# Mutations in a nanobody against thioredoxin H-type 5

Target, thioredoxin H-type 5 from Andropogoneae: MSLTTQVFGPPGYRRWWIYYIVNDTDQLSKALNRHDHLVVFMFSAEWNEPCKAMKKPFRDMARARKMQAVFCLVDIDKLKDAVAQQFQVEALPTFVLYKNGIQKERVVGAKVDDLRAAIDRNI

Starting nanobody, numbered sequentially along the chain: EVQLVESGGGLVQPGRSLTLSCAASGSTISKATMGWYRQAPGKQRELVAAIGPVLEIYADSVKGRFTISRDNAKNSIYLQMNSLRPEDTALYYCARVELGQRSKIYWGQGTQVTVSS

Structure prediction before any mutation:
């Protein structure tokens, strides 16, 4: 399955991609191959309350920066544990900023202001 | 101290193959994220391929032609480069990414690959 694009707007309105949903390693690899963009991963789980609290801020940041960065929501429950380990995801949410094959920064926890600052440093 | 030593570069004709090697010391690589980057004259350093414990990624320009691999026993990574093209000419660097709040990258000194008739 390719990267899933969410479209916001009234029924029949398809102008915008806000963020991608990443549910498997193929989709994760495609996101990592966006070498020409900052890629912001949110590692999350549906049962996790801090993750639920971050969904709106994450979406708002994605909307505001759609021309400068690629935002990806990653559900760790759908990935193998070794993948979470590879990205050192030990707490939720964890945000990983990735650019040109390099993990630039990470933000652990539902820290909206820290995430916004980290993103703006790396655009 | 982490040290990375690349080898295997050289002058080859288009369509031929090379294998690059990167021997790491000062730290084991078995759970590390490692990669190959390249820099052509007048261009910025770009990712060629990266390998983590589970995932491998490739630049679109080399996908299907290059293969990254890891040998934990030799604490080394390799880049098999097939069907080489003149545009693959560059200085190739091995890299180790040390994760943190802001990641740190250890670079090797590089090995030159020149693809020319």
């Amino acid at each position: 399955m390719s990267l899933t694009t969410q479209v916001f707007g009234p029924p029949g309105y398809r102008r915008w991609w806000i963020y991608y949903i990443v549910n498997d390693t193929d989709q994760l690899s495609k996101a990592l191959n966006r070498h020409d963009h900052l890629v912001v991963f949110m590692f999350s789980a549906e049962w996790n309350e801090p993750c639920k609290a971050m969904k709106k801020p994450f979406r708002d940041m994605a909307r505001a920066r759609k021309m400068q960065a690629v935002f990806c929501l990653v559900d760790i429950d759908k990935l193998k544990d070794a993948v979470a380990q590879q990205f050192q995801v030990e707490a939720l949410p964890t945000f990983v900023l990735y650019k040109n094959g390099i993990q630039k920064e990470r933000v652990v926890g539902a820290k909206v202001d820290d995430l916004r600052a980290a993103i703006d440093r790396n655009i | 101290e982490v040290q990375l030593v690349e080898s295997g570069g050289g002058l080859v004709q288009p369509g031929r193959s090379l294998t690059l090697s990167c021997a790491a010391s000062g730290s084991t690589i078995s759970k590390a994220t490692m990669g190959w980057y390249r820099q052509a004259p007048g261009k910025q350093r770009e990712l060629v391929a990266a390998i983590g414990p589970v995932l491998e990624i490739y630049a679109d320009s080399v996908k299907g032609r290059f293969t990254i691999s890891r040998d934990n026993a030799k604490n080394s990574i390799y880049l098999q480069m097939n069907s080489l093209r003149p545009e693959d000419t560059a200085l190739y660097y091995c890299a180790r990414v040390e994760l943190g709040q802001r990641s740190k990258i250890y670079w090797g000194q590089g090995t030159q690959v020149t693809v020319s008739s």

All structures here are modeled, and every effect on binding is a prediction rather than a measurement.

1. The first mutant carries G52→H in CDR2, where the glycine only grazes target Q86. The result is a large gain in predicted affinity, and this mutant becomes the incumbent. H52 rests against target Q86 and Y98 and hydrogen-bonds to Y98. Nearby contacts shift: binder L47 and I57 reach target N100 and N33, respectively, while binder Y37 and L55 lose hydrogen bonds. Histidine probably fills an empty space and gives the tyrosine hydroxyl a polar partner.

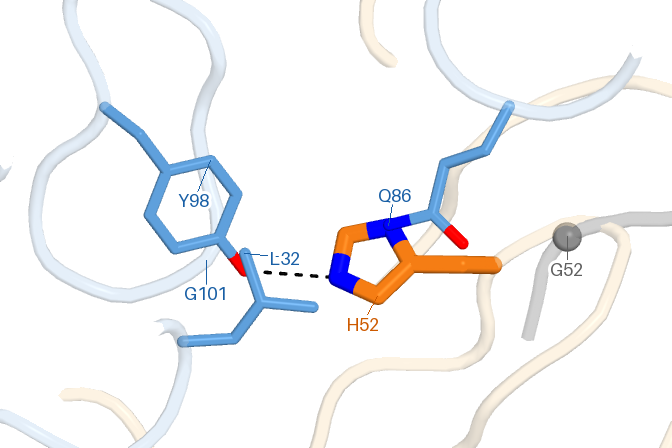
G52→H, with the old residue in gray, the new one in orange, and target L32, Q86, Y98 and G101 in blue. Only one of the repeated predictions is pictured each time, with dashes for its possible hydrogen bonds; the text goes by what most predictions agree on, which may be fewer bonds.

2. R102→G changes a CDR3 arginine that forms a salt bridge with target E105 and lies against the like-charged target R121. The mutation greatly weakens predicted affinity. The mutant has no reliable modeled placement on the target. The salt bridge and packing likely outweigh any repulsion from R121, and glycine may also loosen the loop.

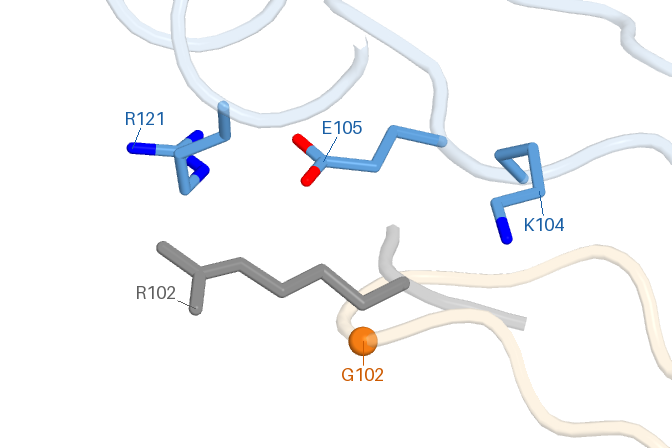
R102→G, overlaid on the incumbent's pose, with target K104, E105 and R121.

3. Q101→L alters the neighboring CDR3 residue, whose backbone hydrogen-bonds to that of target R106. With this mutation, modeled binding weakens. Leucine keeps the backbone bond and adds packing against R106, so the contacts do not explain the decline. A polar side chain may simply suit this spot better.

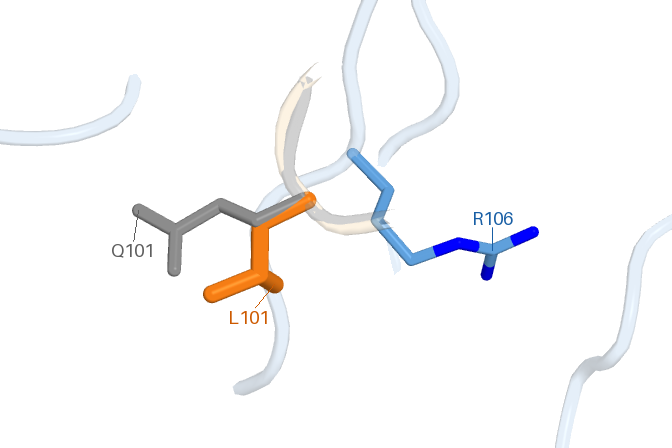
Q101→L beside target R106.

4. T33→Y puts an aromatic ring in CDR1, where threonine makes only glancing contact with target G101. For this mutant, the computed strength of binding shrinks sharply. No trustworthy pose emerges, so the cause is uncertain, but tyrosine may be too bulky for the space available.

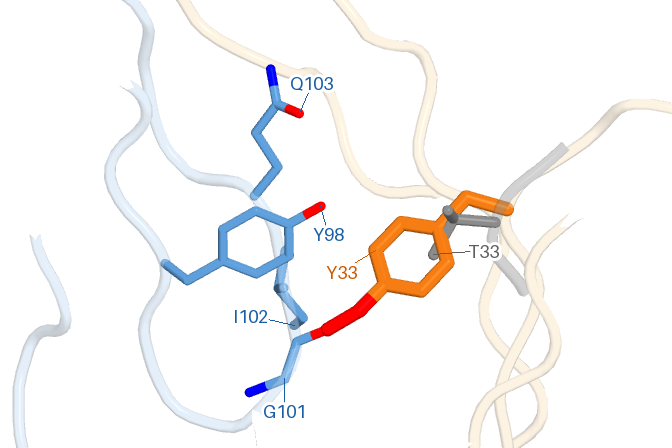
T33→Y with target Y98, G101, I102 and Q103.

5. Y58→Q replaces a CDR2 tyrosine whose backbone hydrogen-bonds to target H35. The mutation is predicted to make the nanobody a much looser binder than the incumbent. The backbone bond survives, leaving the loss unexplained by contacts. The ring might support the nanobody's own structure around CDR2.

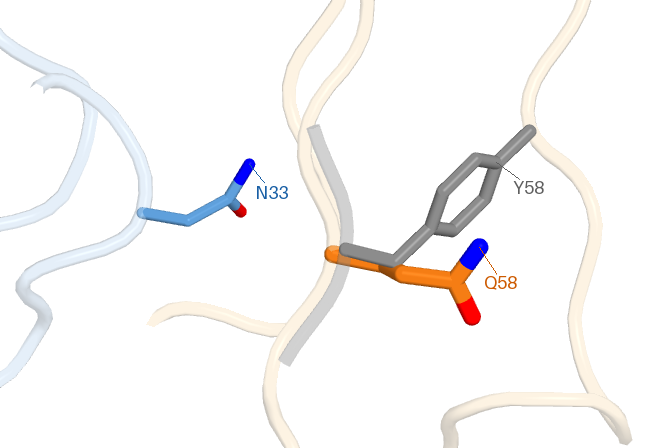
Y58→Q near target N33.

6. V54→G removes a CDR2 side chain that sits against target A82 and Q86. According to the structural model, this greatly decreases binding. The mutant finds no convincing position on the target. Valine probably provides useful nonpolar cover for this target helix, and glycine may also leave CDR2 too flexible.

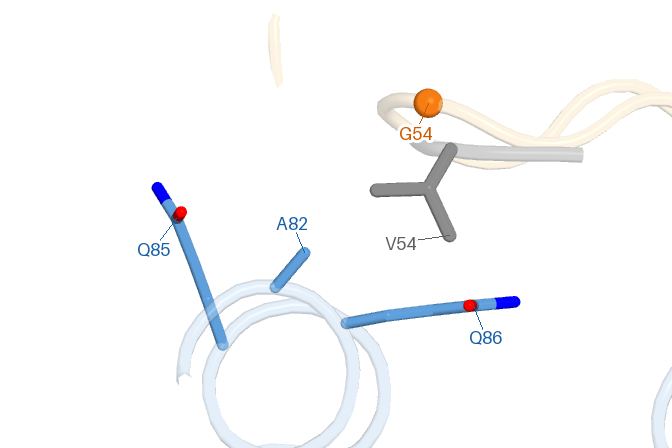
V54→G with target A82, Q85 and Q86.

7. L55→F enlarges a CDR2 residue that touches L28 and S29 on a target helix. The outcome is a loss of predicted affinity. Phenylalanine keeps those neighbors and also reaches target T25, L32 and Q86, while binder L47 picks up target H35. The wider contact does not account for the loss, though the rigid ring may fit less comfortably between the helices than leucine does.

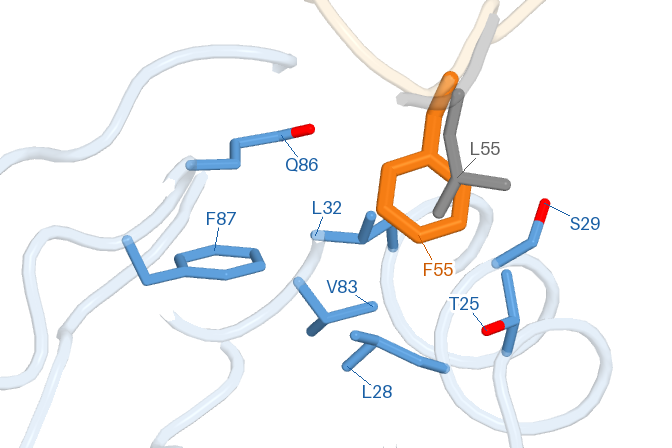
L55→F among target T25, L28, S29, L32, V83, Q86 and F87.

8. I105→W changes a CDR3 residue that leans on target I102. The mutation weakens predicted affinity severely. The complex cannot be modeled with confidence. A compact aliphatic side chain plausibly suits the target isoleucine, whereas a broad indole may crowd the strand it belongs to.

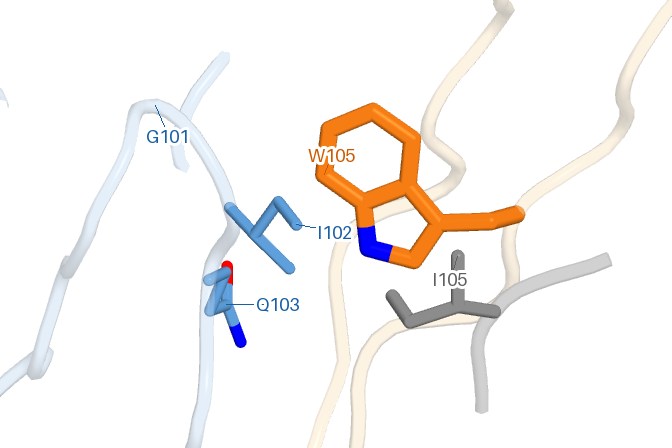
I105→W with target G101, I102 and Q103.

9. H52→Y exchanges the binder histidine that contacts target Q86 and hydrogen-bonds to target Y98. With tyrosine here, predicted binding weakens. The new ring touches target L32, Q86 and Y98, but its hydrogen bond goes to the backbone of target G101 instead. Among other shifts, binder Y58 loses its bond to target H35. The longer side chain seems to overshoot the partner that histidine reaches.

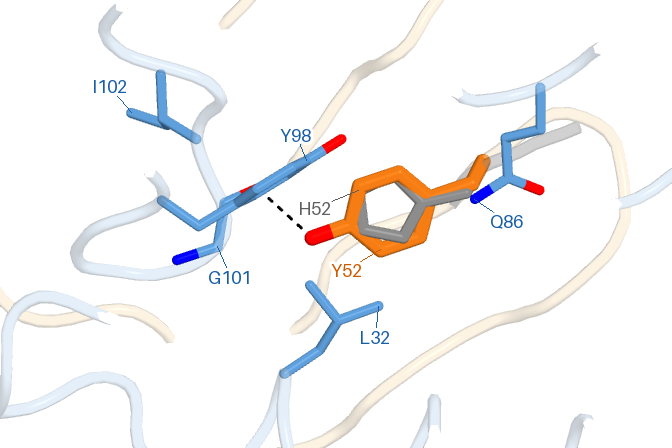
H52→Y with target L32, Q86, Y98, G101 and I102.

10. T33→Q lengthens the CDR1 residue that just brushes target G101. For this mutant, the predicted strength of binding grows, and it becomes the incumbent, carrying both H52 and Q33. The glutamine hydrogen-bonds to target Q103 and to the backbone of target Q86, while binder L55 moves from target S29 to L32. A slender, flexible amide can apparently reach polar partners beyond threonine's range without tyrosine's bulk.

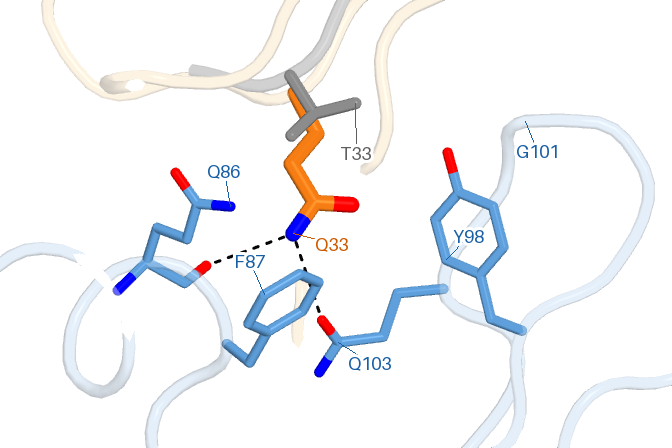
T33→Q with target Q86, F87, Y98, G101 and Q103.

11. L99→G strips a CDR3 side chain lying against target Q88 and Q103. The mutant is expected to bind far more loosely than the incumbent. Glycine scarcely reaches Q103, binder Q33 loses its bond to the target Q86 backbone, and binder H52 no longer packs against target Y98. Leucine likely helps seat these residues as well as making its own contacts.

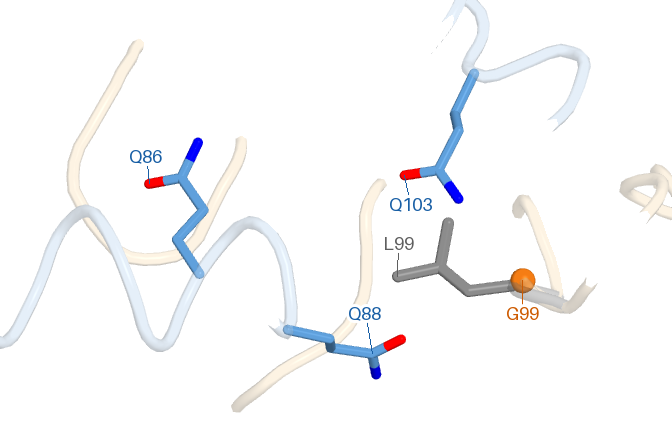
L99→G with target Q86, Q88 and Q103.

12. Q33→W replaces the binder glutamine that hydrogen-bonds to target Q103 and the Q86 backbone. In the model, this decreases binding by a wide margin. As with tyrosine at this position, no dependable pose results. Together, these mutants suggest that the site has little room for a large aromatic ring.

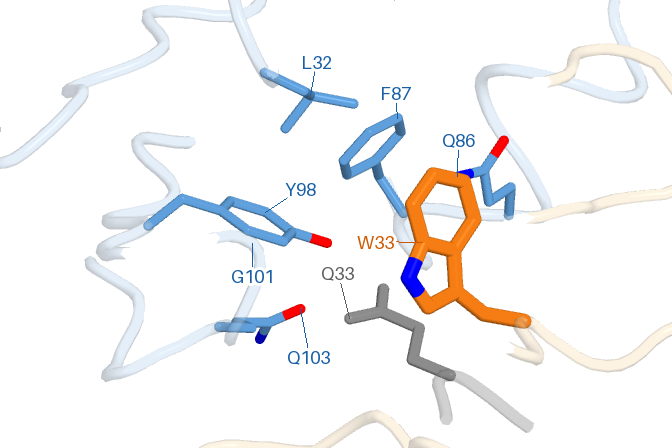
Q33→W with target L32, Q86, F87, Y98, G101 and Q103.

13. S103→T adds a methyl group to a CDR3 serine that hydrogen-bonds to the backbone of target Q103 and pairs, backbone to backbone, with target K104. The result is a large loss of predicted affinity. Although the hydroxyl remains, the mutant's placement is uncertain. Threonine's branch may be hard to accommodate where the chains run so close together.

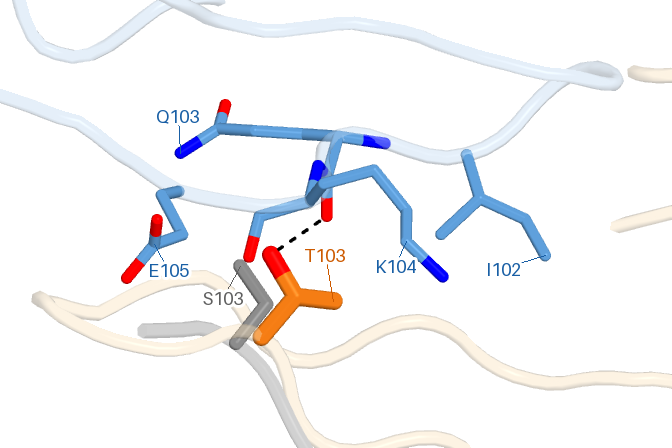
S103→T beside target I102, Q103, K104 and E105.

14. V54→M lengthens the CDR2 valine, which now touches target A82 and V83 and hydrogen-bonds through its backbone to target Q86. The mutation leaves predicted affinity about as it is, and the incumbent keeps valine. Methionine makes the same contacts, although binder H52 loses its packing against Q86. Given the glycine result, this position appears to need a nonpolar side chain while allowing some freedom of shape.

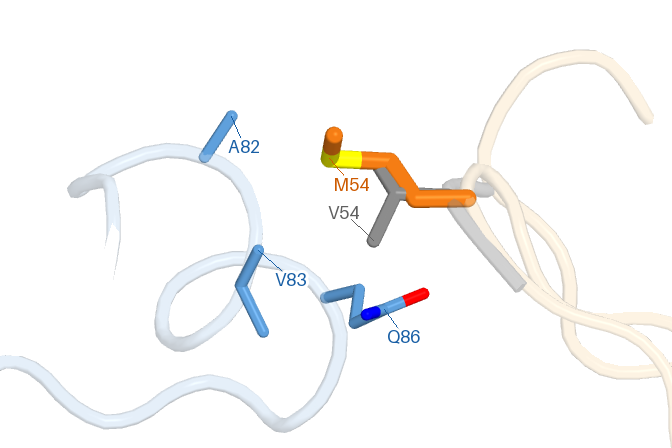
V54→M with target A82, V83 and Q86.

15. H52→L puts an aliphatic side chain in place of the binder histidine that rests on target Q86 and bonds to target Y98. With leucine, computed binding weakens greatly. It retains contact with Q86 but loses Y98, and binder Q33 gives up its bond to the Q86 backbone. Nonpolar bulk alone seems a poor substitute for a polar ring.

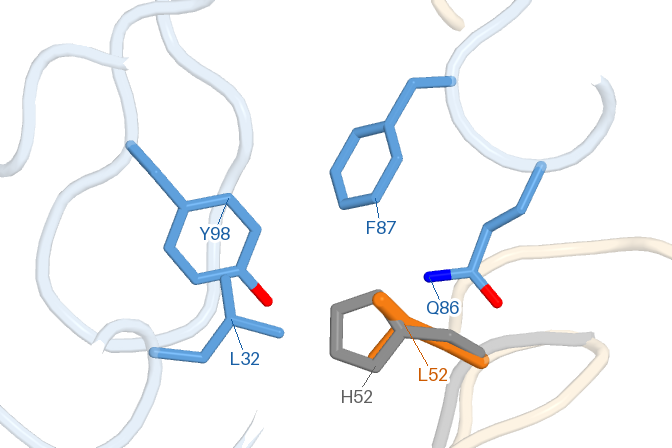
H52→L with target L32, Q86, F87 and Y98.

16. H52→G restores the starting glycine, now alongside binder Q33, in place of the histidine that engages target Q86 and Y98. The modeled strength of binding shrinks steeply. Glycine again only skims Q86, though binder L55 regains its backbone bond to that residue. The benefit of Q33 evidently does not make the histidine dispensable.

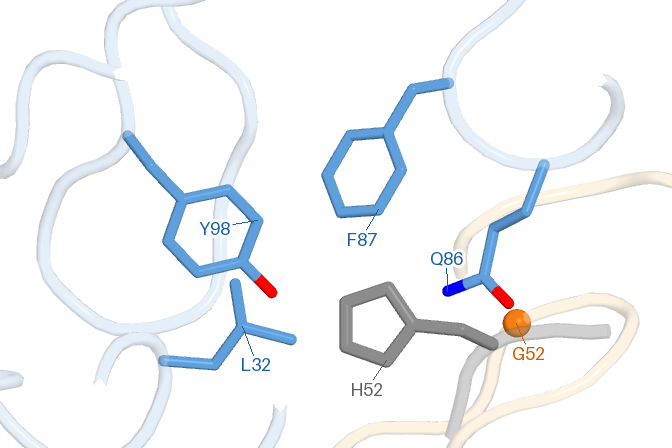
H52→G with target L32, Q86, F87 and Y98.

The best design overall carries G52→H and T33→Q. It is predicted to bind far better than the starting nanobody, and its interface is modeled with confidence.

Final sequence: EVQLVESGGGLVQPGRSLTLSCAASGSTISKAQMGWYRQAPGKQRELVAAIHPVLEIYADSVKGRFTISRDNAKNSIYLQMNSLRPEDTALYYCARVELGQRSKIYWGQGTQVTVSS

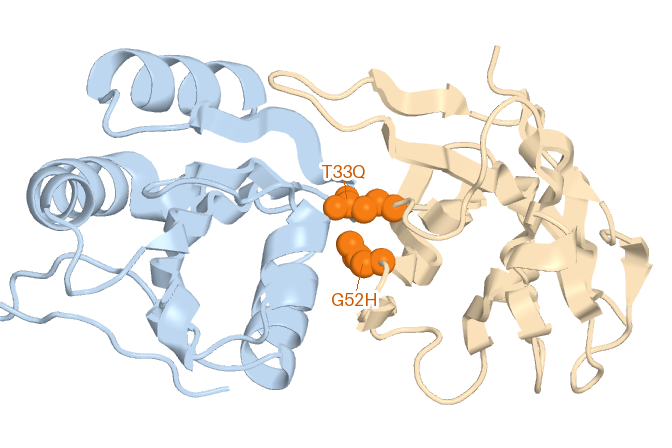
The final complex, with the target in pale blue, the binder in pale orange, and the side chains from G52→H and T33→Q as orange spheres.

The predictions favor polar side chains of the right reach facing target Q86, Y98 and Q103. Histidine at binder position 52 hydrogen-bonds to Y98, and glutamine at binder position 33 links the Q86 backbone to Q103. Around them, the models favor aliphatic packing from the binder: valine or methionine at 54 against target A82 and V83, L55 against target L32, L99 against target Q88 and Q103, and I105 against target I102.

Along the target strand from Q103 to R106, the preferred CDR3 keeps its backbone pairing, with glutamine at 101, a small serine at 103, and arginine at 102 for the salt bridge to target E105. Binder Y58 is also worth keeping, although its contacts do not show why.

The predictions argue against glycine at binder positions 52, 54, 99 and 102, against larger aromatic rings at 33, 52, 55 and 105, against leucine at 52 and 101, and against branching at 103. Added contact alone is a poor guide, since both Q101→L and L55→F touch more of the target yet lower predicted affinity.